Researcher: The target is a cyanobacterial polyketide cyclase/dehydrase: MKFSNTVTTFATPERIWAIWTDVDNWSVWDTEVCDSYLESPFKLNAVGKLTPKTGTTSKFTISQFSPGKSYTFTIQLPFCKLNVYRYLNIHAGSTSFTHEVSFKGALAFLFGWFLGKKFKKVLPRVMENIREIAEAESIRQGYLEKTAD

The starting binder is a nanobody: QVQLVESGGGSVQAGGSLRLSCAASGQTSNVNHFGWFRQAPGKEREGVAALNVKYAFPYYADSVKGRFTVSLDNAKNTVYLQMNSLKPEDTALYYCAALTQRNGGYLKDDDYDYWGQGTQVTVSA

Folding the sequences together gives this model.
């Protein structure tokens, strides 16, 4: 089972990349994440932890990495790999970004039925949250300057 | 070591507006989220609105969406809650809270580390 969603923004591709790779703050825009972090820098084979809104903490691995362009993280489920592939496309005057979710393995149909339906339903809102963050520069002006050391 | 002081509460008729302020002091650079909570007499304290500081991203309880707006003035270290189209059921003691932990439930009071003493909001029919 595989599905995706694409959002177009006037924000820079570098801004989207910065938001995506700020793993500690995935819960800000991903309504299905309670907590998330990497145990090492964001690169191929980095390992992290993700705690969903409901359920138990899972280990994930950065299984594909093309700096500034795309990455995949993978969660190993029983007889199934959950892959989340995120990539950028740059256009004249705009950027689009895509999240692609896939389930692969012997039990992919089962996990796609129970988990994938919800993920597909919320994915457009999750990505709209990213666009809103990327395009909303004026709100953060004073606080970021005060805390930047 | 974050101190929070709320102000701006008062009495207003239904349909009116109020703006609450929360002055933050101390080690405010450690704050990840500010939250607004409220407690009506005989009820449990509930989350109303929250703001992620790094991304200036707001969260709202369903009961206040479209009516309340949370914001931050970094120059004054002050968090605001603009409350429009007030209803009698918005009557409560309103608290400002700060979360310094890495993550948590934005509208869950269990996760917040520092709390103000509250400011009363009363909305008459």
């Amino acid at each position: 089972m595989k599905f995706s969603n694409t959002v177009t923004t006037f924000a820079t591709p570098e801004r989207i990349w910065a938001i995506w790779t700020d793993v500690d703050n995935w819960s800000v825009w991903d309504t299905e994440v309670c907590d998330s972090y990497l145990e090492s820098p964001f690169k191929l084979n980095a390992v992290g932890k993700l705690t969903p809104k409901t359920g138990t903490t899972s280990k994930f691995t950065i299984s594909q990495f093309s700096p500034g362009k795309s990455y995949t993280f993978t969660i190993q489920l029983p007889f199934c790999k959950l892959n989340v592939y995120r990539y950028l496309n740059i256009h004249a005057g705009s950027t689009s970004f895509t999240h692609e979710v896939s389930f692969k393995g012997a039990l992919a149909f089962l996990f796609g039925w129970f988990l994938g339906k919800k993920f597909k339903k919320v994915l457009p809102r999750v990505m709209e949250n990213i666009r809103e963050i990327a395009e909303a520069e004026s709100i953060r002006q004073g606080y970021l300057e005060k805390t930047a050391d | 070591q974050v101190q929070l002081v709320e102000s701006g509460g008062g009495s207003v008729q239904a349909g009116g507006s109020l703006r609450l302020s929360c002055a933050a002091s101390g080690q405010t650079s450690n704050v990840n989220h500010f939250g607004w909570f409220r407690q009506a007499p005989g009820k449990e304290r509930e989350g109303v609105a929250a703001l992620n500081v790094k991304y200036a991203f707001p969260y709202y309880a369903d009961s206040v969406k479209g009516r309340f707006t949370v914001s931050l003035d970094n120059a004054k270290n002050t968090v605001y809650l603009q409350m429009n189209s007030l209803k009698p059921e918005d009557t409560a003691l309103y608290y400002c809270a700060a979360l310094t932990q890495r993550n948590g439930g934005y509208l869950k009071d269990d996760d917040y580390d520092y709390w103000g003493q509250g400011t009363q909001v009363t909305v008459s029919a």

How does it sit?

Modeller: All structures and outcomes here come from prediction, not measurement, and real binding may differ. Numbering is sequential along each chain.

In CDR2, Tyr55 and Phe57 lie against a helical patch around the target's Val28 and Ile133, while Lys54 forms a salt bridge with target Asp22. CDR3 reaches the target's Asp24, Ser27 and Asp35, and the framework rests near target Tyr143. This design is our first incumbent, the one to beat.

Researcher: What about Asn52→Ile/Ala56→Asp in CDR2? Asn52 rests on the target's Val28, and Ala56 grazes its Arg140.

Modeller: The pair is predicted to weaken binding greatly. No reliable pose emerges, so neither substitution can be singled out.

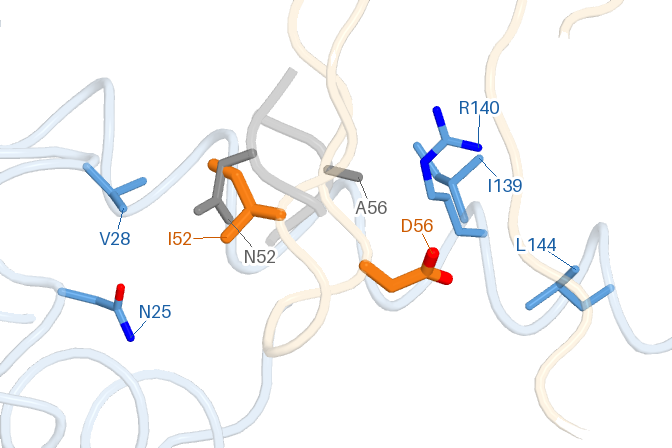
Asn52→Ile/Ala56→Asp near target Val28 and Arg140, with old side chains gray, new ones orange and target residues blue. Here and below, any dashes link polar atoms that lie close in one sampled model; the text follows the consensus of the predictions, so the two can differ.

Researcher: And Thr28→Asn/Tyr55→Phe? Thr28, in CDR1, brushes target Tyr143. Tyr55 contacts the target's Ile19, Asn25, Val28 and Ile133 and hydrogen-bonds to Asp22.

Modeller: Predicted binding weakens. Asn28 finds no lasting partner, and Phe55 loses target Ile19 and the bond to Asp22. The missing hydroxyl is a likely cause, though it isn't tested alone.

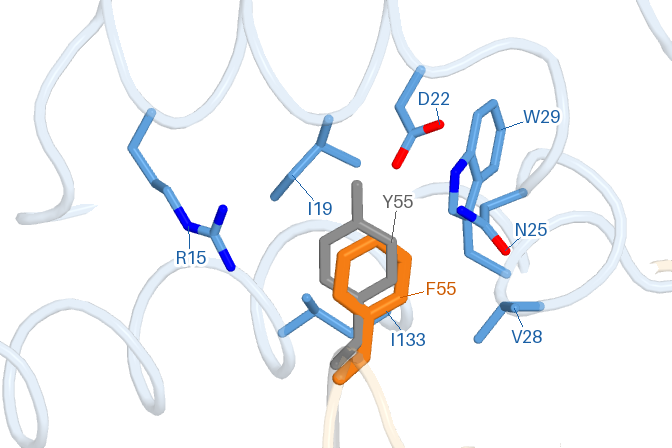
Tyr55→Phe among target Ile19, Asp22, Asn25, Val28 and Ile133.

Researcher: Thr28→Gly/Ala56→Pro replaces residues that only skim the target's Tyr143 and Arg140. What follows?

Modeller: Much weaker predicted binding, with no trustworthy pose. Proline restricts the backbone and glycine loosens it, so either might disturb its loop.

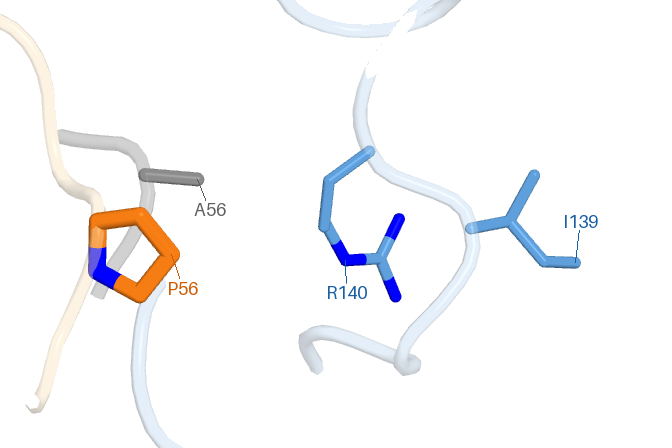
Ala56→Pro beside target Ile139 and Arg140.

Researcher: How about Lys54→Gln/Ala56→Trp? Lys54 pairs with the target's Asp22, and Ala56 sits by its Arg140.

Modeller: This is predicted to weaken binding sharply, and the model cannot place the nanobody with confidence. Glutamine lacks the charge for a salt bridge, and tryptophan may be too bulky.

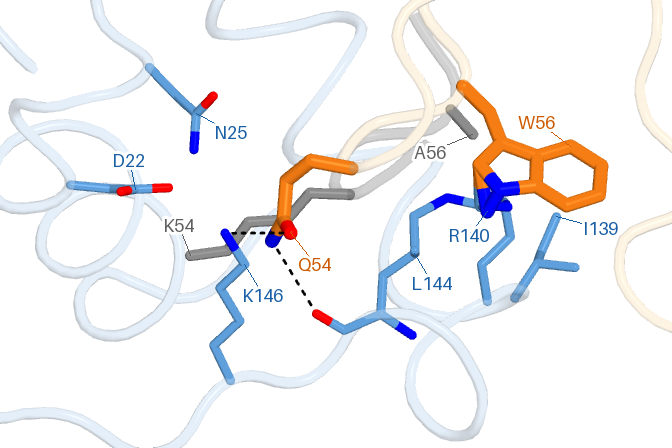
Lys54→Gln/Ala56→Trp near target Asp22, Asn25 and Arg140.

Researcher: Consider Ala56→Leu/Asn103→Ser. Ala56 just reaches target Arg140, while Asn103, in CDR3, hydrogen-bonds to the target's Ser27, Asp35 and Asp24 backbone.

Modeller: The design is predicted to strengthen binding and becomes the incumbent, carrying both substitutions forward. Leu56 packs against target Arg140, Ser103 only brushes Ser27 and Cys34, and the pose shifts. Leucine may suit arginine's hydrocarbon stem, or the shift may matter more.

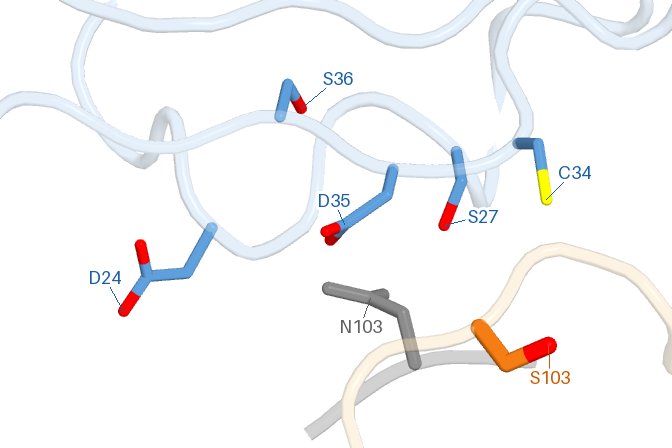
Asn103→Ser near target Asp24, Ser27, Cys34 and Asp35.

Researcher: What of His33→Tyr/Tyr106→Asp? His33, in CDR1, grazes the target's Val28. Tyr106, in CDR3, lies against and hydrogen-bonds to its Ser27 and Val28.

Modeller: Predicted binding strengthens, so both substitutions join the incumbent. Tyr33 lightly touches target Ser27 and Val28, and Asp106 just reaches target Lys53. Opposite charges may help, but such sparse contacts don't explain the gain.

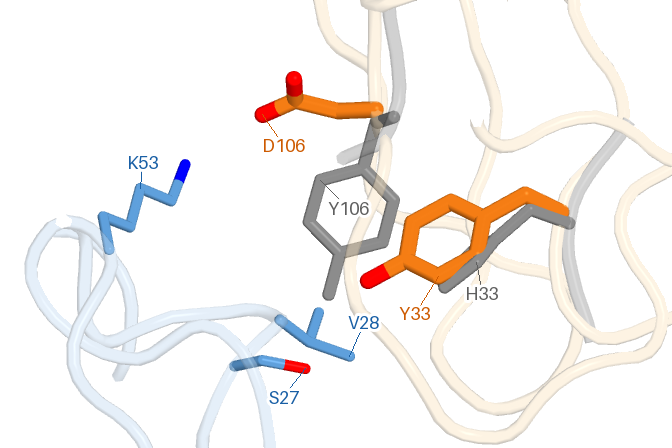
Tyr106→Asp/His33→Tyr with target Ser27, Val28 and Lys53.

Researcher: Take Asn52→His/Arg102→Thr. Asn52 leans on target Val28. Arg102, in CDR3, now lies along the target's Asp24, Asp35 and Tyr37, with a salt bridge to Asp35.

Modeller: Together they are predicted to weaken binding. His52 keeps target Val28 and adds a hydrogen bond to Asn25, but Thr102 hardly reaches Asp24 and Asp35. Its looser hold on this acidic patch may be the cost.

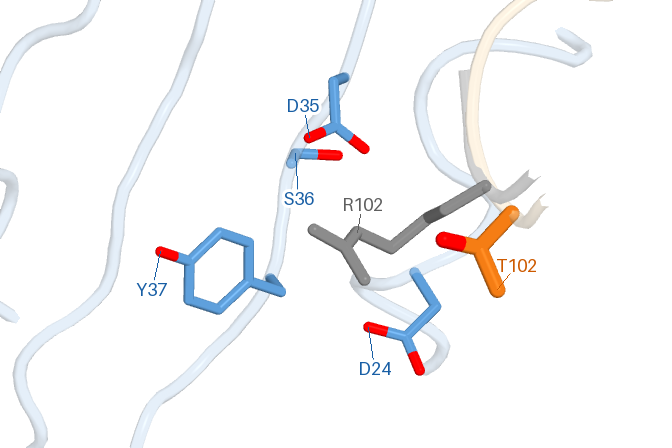
Arg102→Thr beside target Asp24, Asp35 and Tyr37.

Researcher: And Asn52→Met/Arg102→Asn, replacing the same contacts with target Val28 and the acidic patch?

Modeller: Binding is predicted to weaken greatly. Met52 rests on the target's Asn25 and Val28, while the binder's Tyr55 loses Asn25 and Asn102 has no stable contact. Methionine may displace Tyr55 while asparagine falls short of the patch.

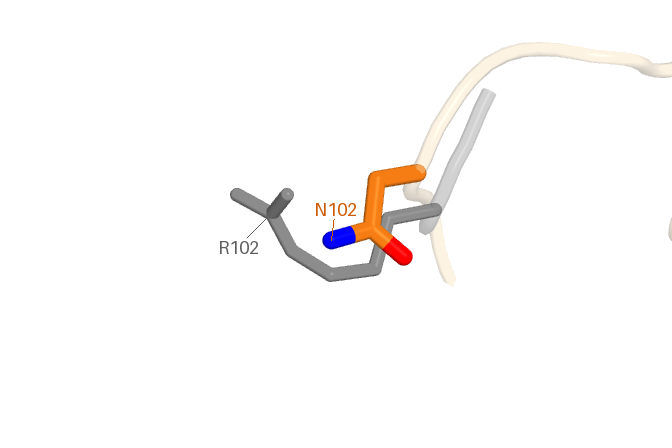
Arg102→Asn, with the old binder laid onto the new pose and no target residue close enough to draw.

Researcher: What does Asn52→His/Gln101→Arg do? Asn52 touches target Val28, and Gln101, in CDR3, has no regular partner.

Modeller: It leaves predicted binding about unchanged, and the incumbent stays. His52 again bonds to target Asn25, without evident benefit, and Arg101 makes no lasting contact.

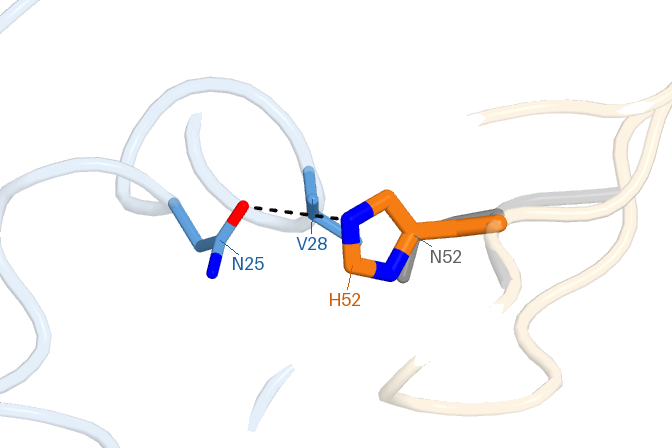
Asn52→His with target Asn25 and Val28.

Researcher: How does Phe57→Arg/Arg102→Thr fare? Phe57 covers the target's Val28, Asn129 and Ile133, and Arg102 pairs with its Asp35.

Modeller: It is predicted to weaken binding severely. Arg57 keeps those neighbours, hydrogen-bonds to target Asn129 and forms a salt bridge with Glu132. Thr102 only skims Asp35, and the binder's Gly104 loses its backbone bond to target Cys34. The new polar contacts may not repay putting a charge on a partly hydrophobic surface while CDR3 loosens.

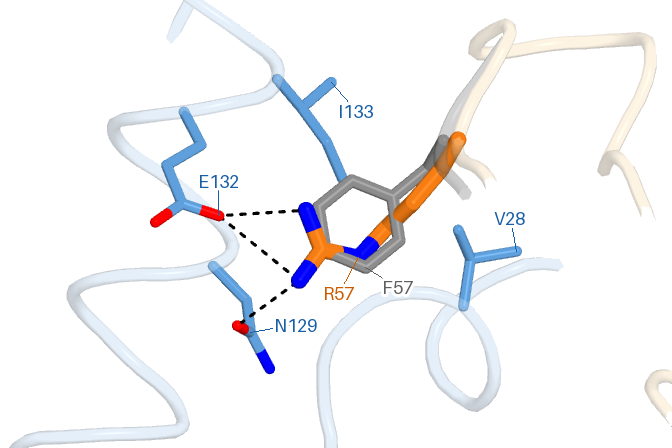
Phe57→Arg among target Val28, Asn129, Glu132 and Ile133.

Researcher: And Arg102→Thr/Asp106→His? Arg102 spans the acidic patch, and Asp106 grazes target Lys53.

Modeller: Predicted binding holds about level, so neither is kept. Thr102 now sits against target Asp24 and hydrogen-bonds through its own backbone to Ser27, which His106 brushes. These contacts may compensate, suggesting that the salt bridge is replaceable.

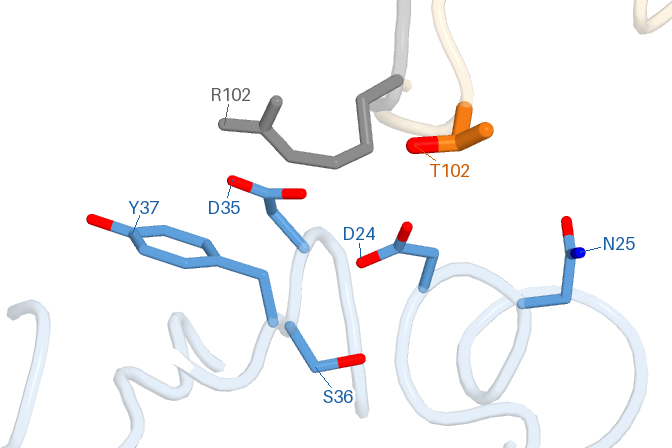
Arg102→Thr near target Asp24, Asn25, Asp35 and Tyr37.

Researcher: What about Asn30→Ser/Asn52→His? Asn30, in CDR1, has no consistent contact, and Asn52 rests on target Val28.

Modeller: Binding is predicted to stay much the same, as does the incumbent. Ser30 remains unengaged, and His52 repeats its bond to target Asn25. Histidine appears tolerated here, but no more than that.

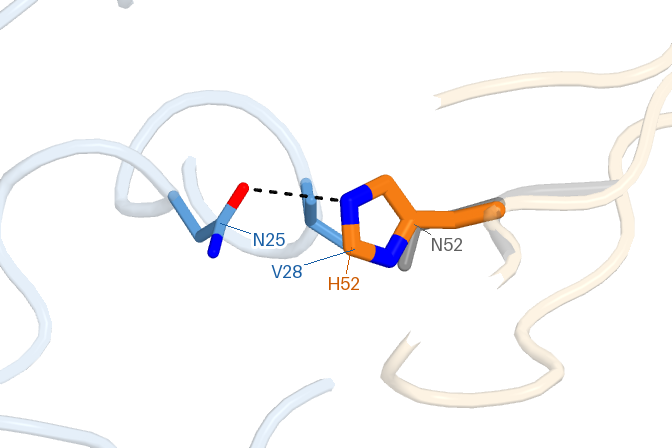
Asn52→His beside target Asn25 and Val28.

Researcher: Consider Phe57→Tyr/Arg102→Phe. Phe57 lies on the target's Val28, Asn129 and Ile133, and Arg102 on its Asp24, Asp35 and Tyr37.

Modeller: The prediction is far weaker binding. Tyr57 keeps the packing and adds hydrogen bonds to target Asn129 and Glu132. Phe102 lies on Asp24, Asn25 and Ser27, giving up Asp35. A nonpolar ring probably suits that polar surface poorly, though tyrosine may share the blame.

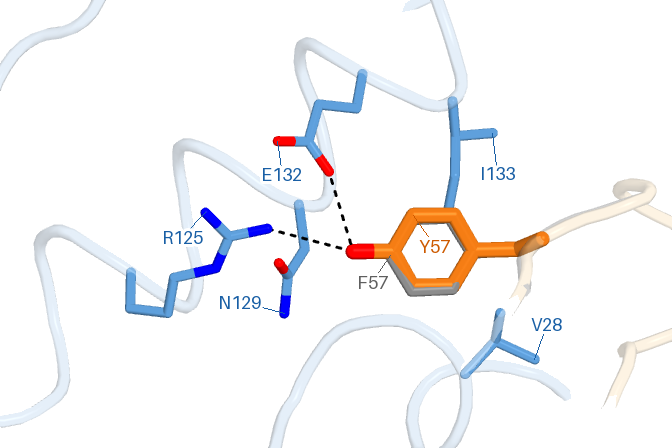
Phe57→Tyr with target Val28, Asn129, Glu132 and Ile133.

Researcher: And Arg102→Gln/Gly104→Lys in CDR3? Arg102 bridges to target Asp35, and Gly104 bonds backbone to backbone with target Cys34.

Modeller: There is little change in predicted binding, and the incumbent stands. Gln102 touches the target's Asp24 and hydrogen-bonds to Asp35 and the Ser36 backbone. Lys104 preserves the Cys34 bond and adds one to the Ser27 backbone. This polar network plausibly stands in for the salt bridge.

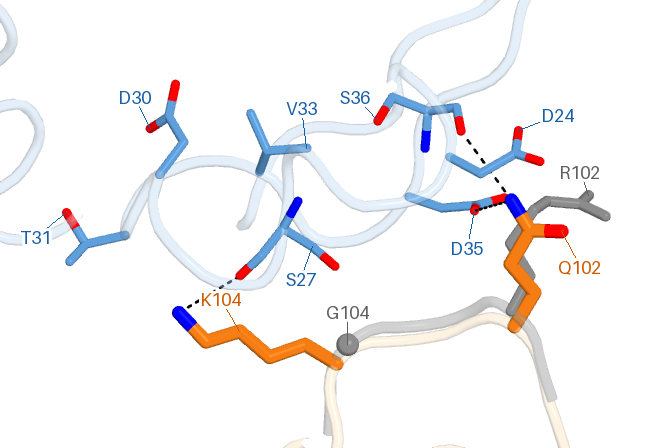
Arg102→Gln/Gly104→Lys near target Asp24, Ser27, Asp35 and Ser36.

Researcher: What happens with Leu56→Trp/Phe57→Tyr? Leu56 lies against target Arg140, and Phe57 against target Val28, Asn129 and Ile133.

Modeller: They are predicted to weaken binding greatly. Trp56 still meets Arg140, and Tyr57 again bonds to Asn129 and Glu132, so contacts alone don't explain the drop. Bulk or the cost of burying a hydroxyl might.

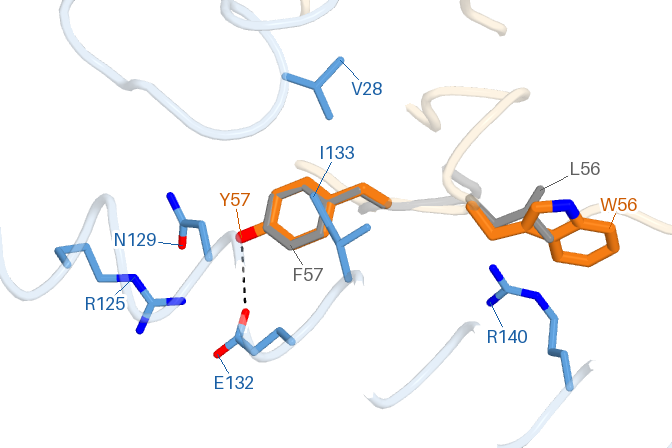
Phe57→Tyr/Leu56→Trp with target Val28, Asn129, Glu132, Ile133 and Arg140.

Researcher: And Leu56→Val/Phe57→Tyr, against those same target residues?

Modeller: Predicted binding weakens relative to the incumbent, though less steeply. Val56 rests on target Arg140, and Tyr57 makes the same bonds. Only position 56 differs from the previous design, so alongside Tyr57 valine fares better than tryptophan, perhaps because it is smaller.

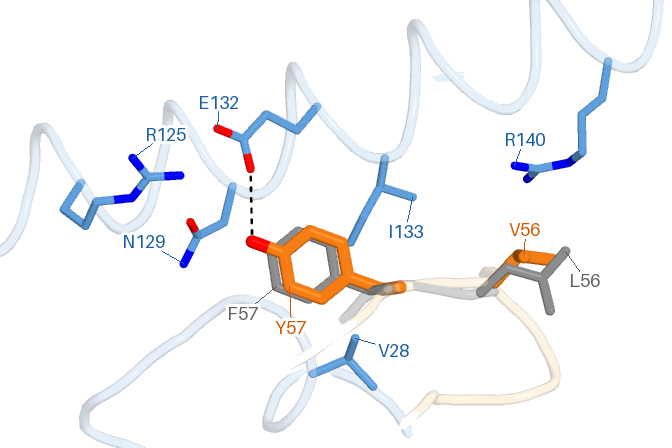
Phe57→Tyr/Leu56→Val with target Val28, Asn129, Glu132, Ile133 and Arg140.

Researcher: How about Gly104→Leu/Asp106→Ser? Gly104 makes the backbone bond with target Cys34, and Asp106 brushes target Lys53.

Modeller: This is predicted to weaken binding. Leu104 only grazes Cys34 and Ser106 has no steady partner, although the binder's Arg102 gains a salt bridge to target Asp24. Since Lys104 keeps the backbone bond and holds level, losing that bond seems likelier to matter than losing glycine.

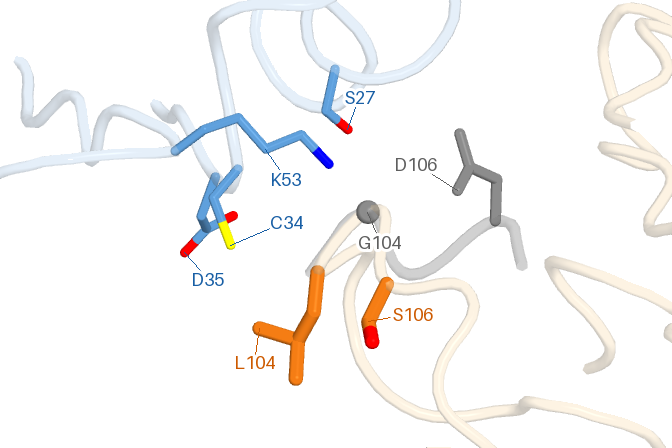
Gly104→Leu/Asp106→Ser near target Ser27, Cys34, Asp35 and Lys53.

Researcher: And Tyr55→Val/Arg102→Lys? Tyr55 contacts the target's Ile19, Asn25, Val28, Ile133 and Glu137 and bonds to Asp22. Arg102 pairs with its Asp35.

Modeller: Binding is predicted to weaken drastically, and no dependable pose remains. Lysine keeps the charge, so suspicion falls on valine, which has neither tyrosine's reach nor its hydroxyl.

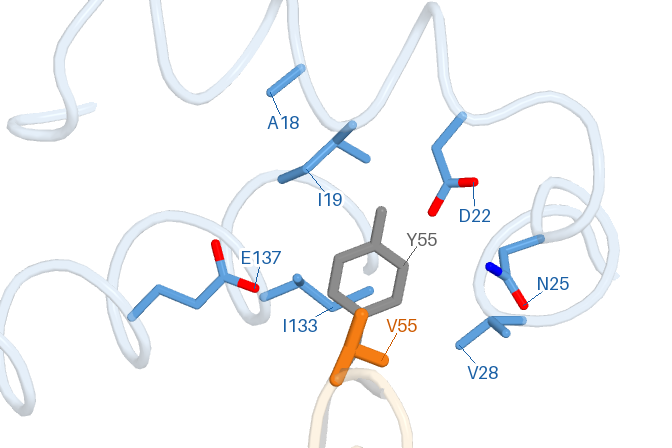
Tyr55→Val, laid onto the earlier design's pose, near target Ile19, Asp22, Asn25, Val28, Ile133 and Glu137.

Researcher: Which design is best overall?

Modeller: The incumbent, carrying His33→Tyr/Ala56→Leu/Asn103→Ser/Tyr106→Asp. Its interface is modelled with confidence, and it is predicted to bind far more strongly than the start.

Its sequence is: QVQLVESGGGSVQAGGSLRLSCAASGQTSNVNYFGWFRQAPGKEREGVAALNVKYLFPYYADSVKGRFTVSLDNAKNTVYLQMNSLKPEDTALYYCAALTQRSGGDLKDDDYDYWGQGTQVTVSA

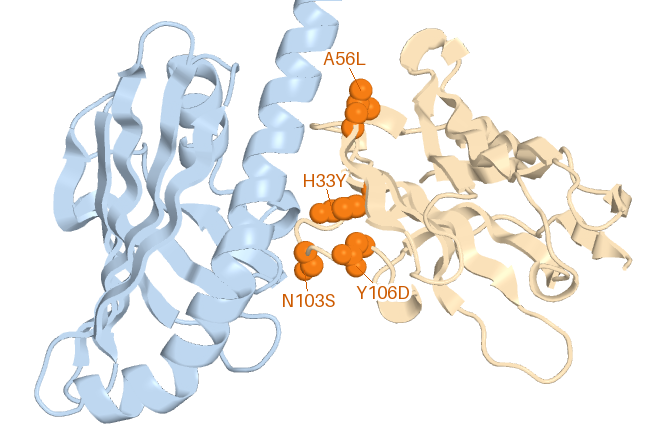
The whole final complex, target pale blue and binder pale orange, with side chains that differ from the start as orange spheres.

Researcher: What does this target want from a binder?

Modeller: The predictions favor a CDR2 core on the target's helices: tyrosine at 55, reaching Ile19, Val28 and Ile133 and bonding to Asp22; phenylalanine at 57 over Val28, Asn129 and Ile133; and a mid-sized hydrophobic residue, leucine, at 56 against Arg140. Around them, the binder's Lys54 pairs with target Asp22, Asn52 rests on Val28, and Tyr59 bonds to the Val28 backbone.

In CDR3, they favor a side chain at 102 that engages the target's Asp24 and Asp35, such as arginine, though glutamine or threonine can hold level in the right company. Position 104 should keep its backbone bond to target Cys34. Ser103 and Asp106, with Tyr33 in CDR1, accompany the gains despite making little contact.

The predictions argue against removing the hydroxyl or ring at 55, against aspartate, proline or tryptophan at 56, against tyrosine or arginine at 57, and against phenylalanine or asparagine at 102. Because the substitutions come in pairs, each of these is an inference. Extra hydrogen bonds from positions 52 and 57 bring no predicted gain in any design that has them.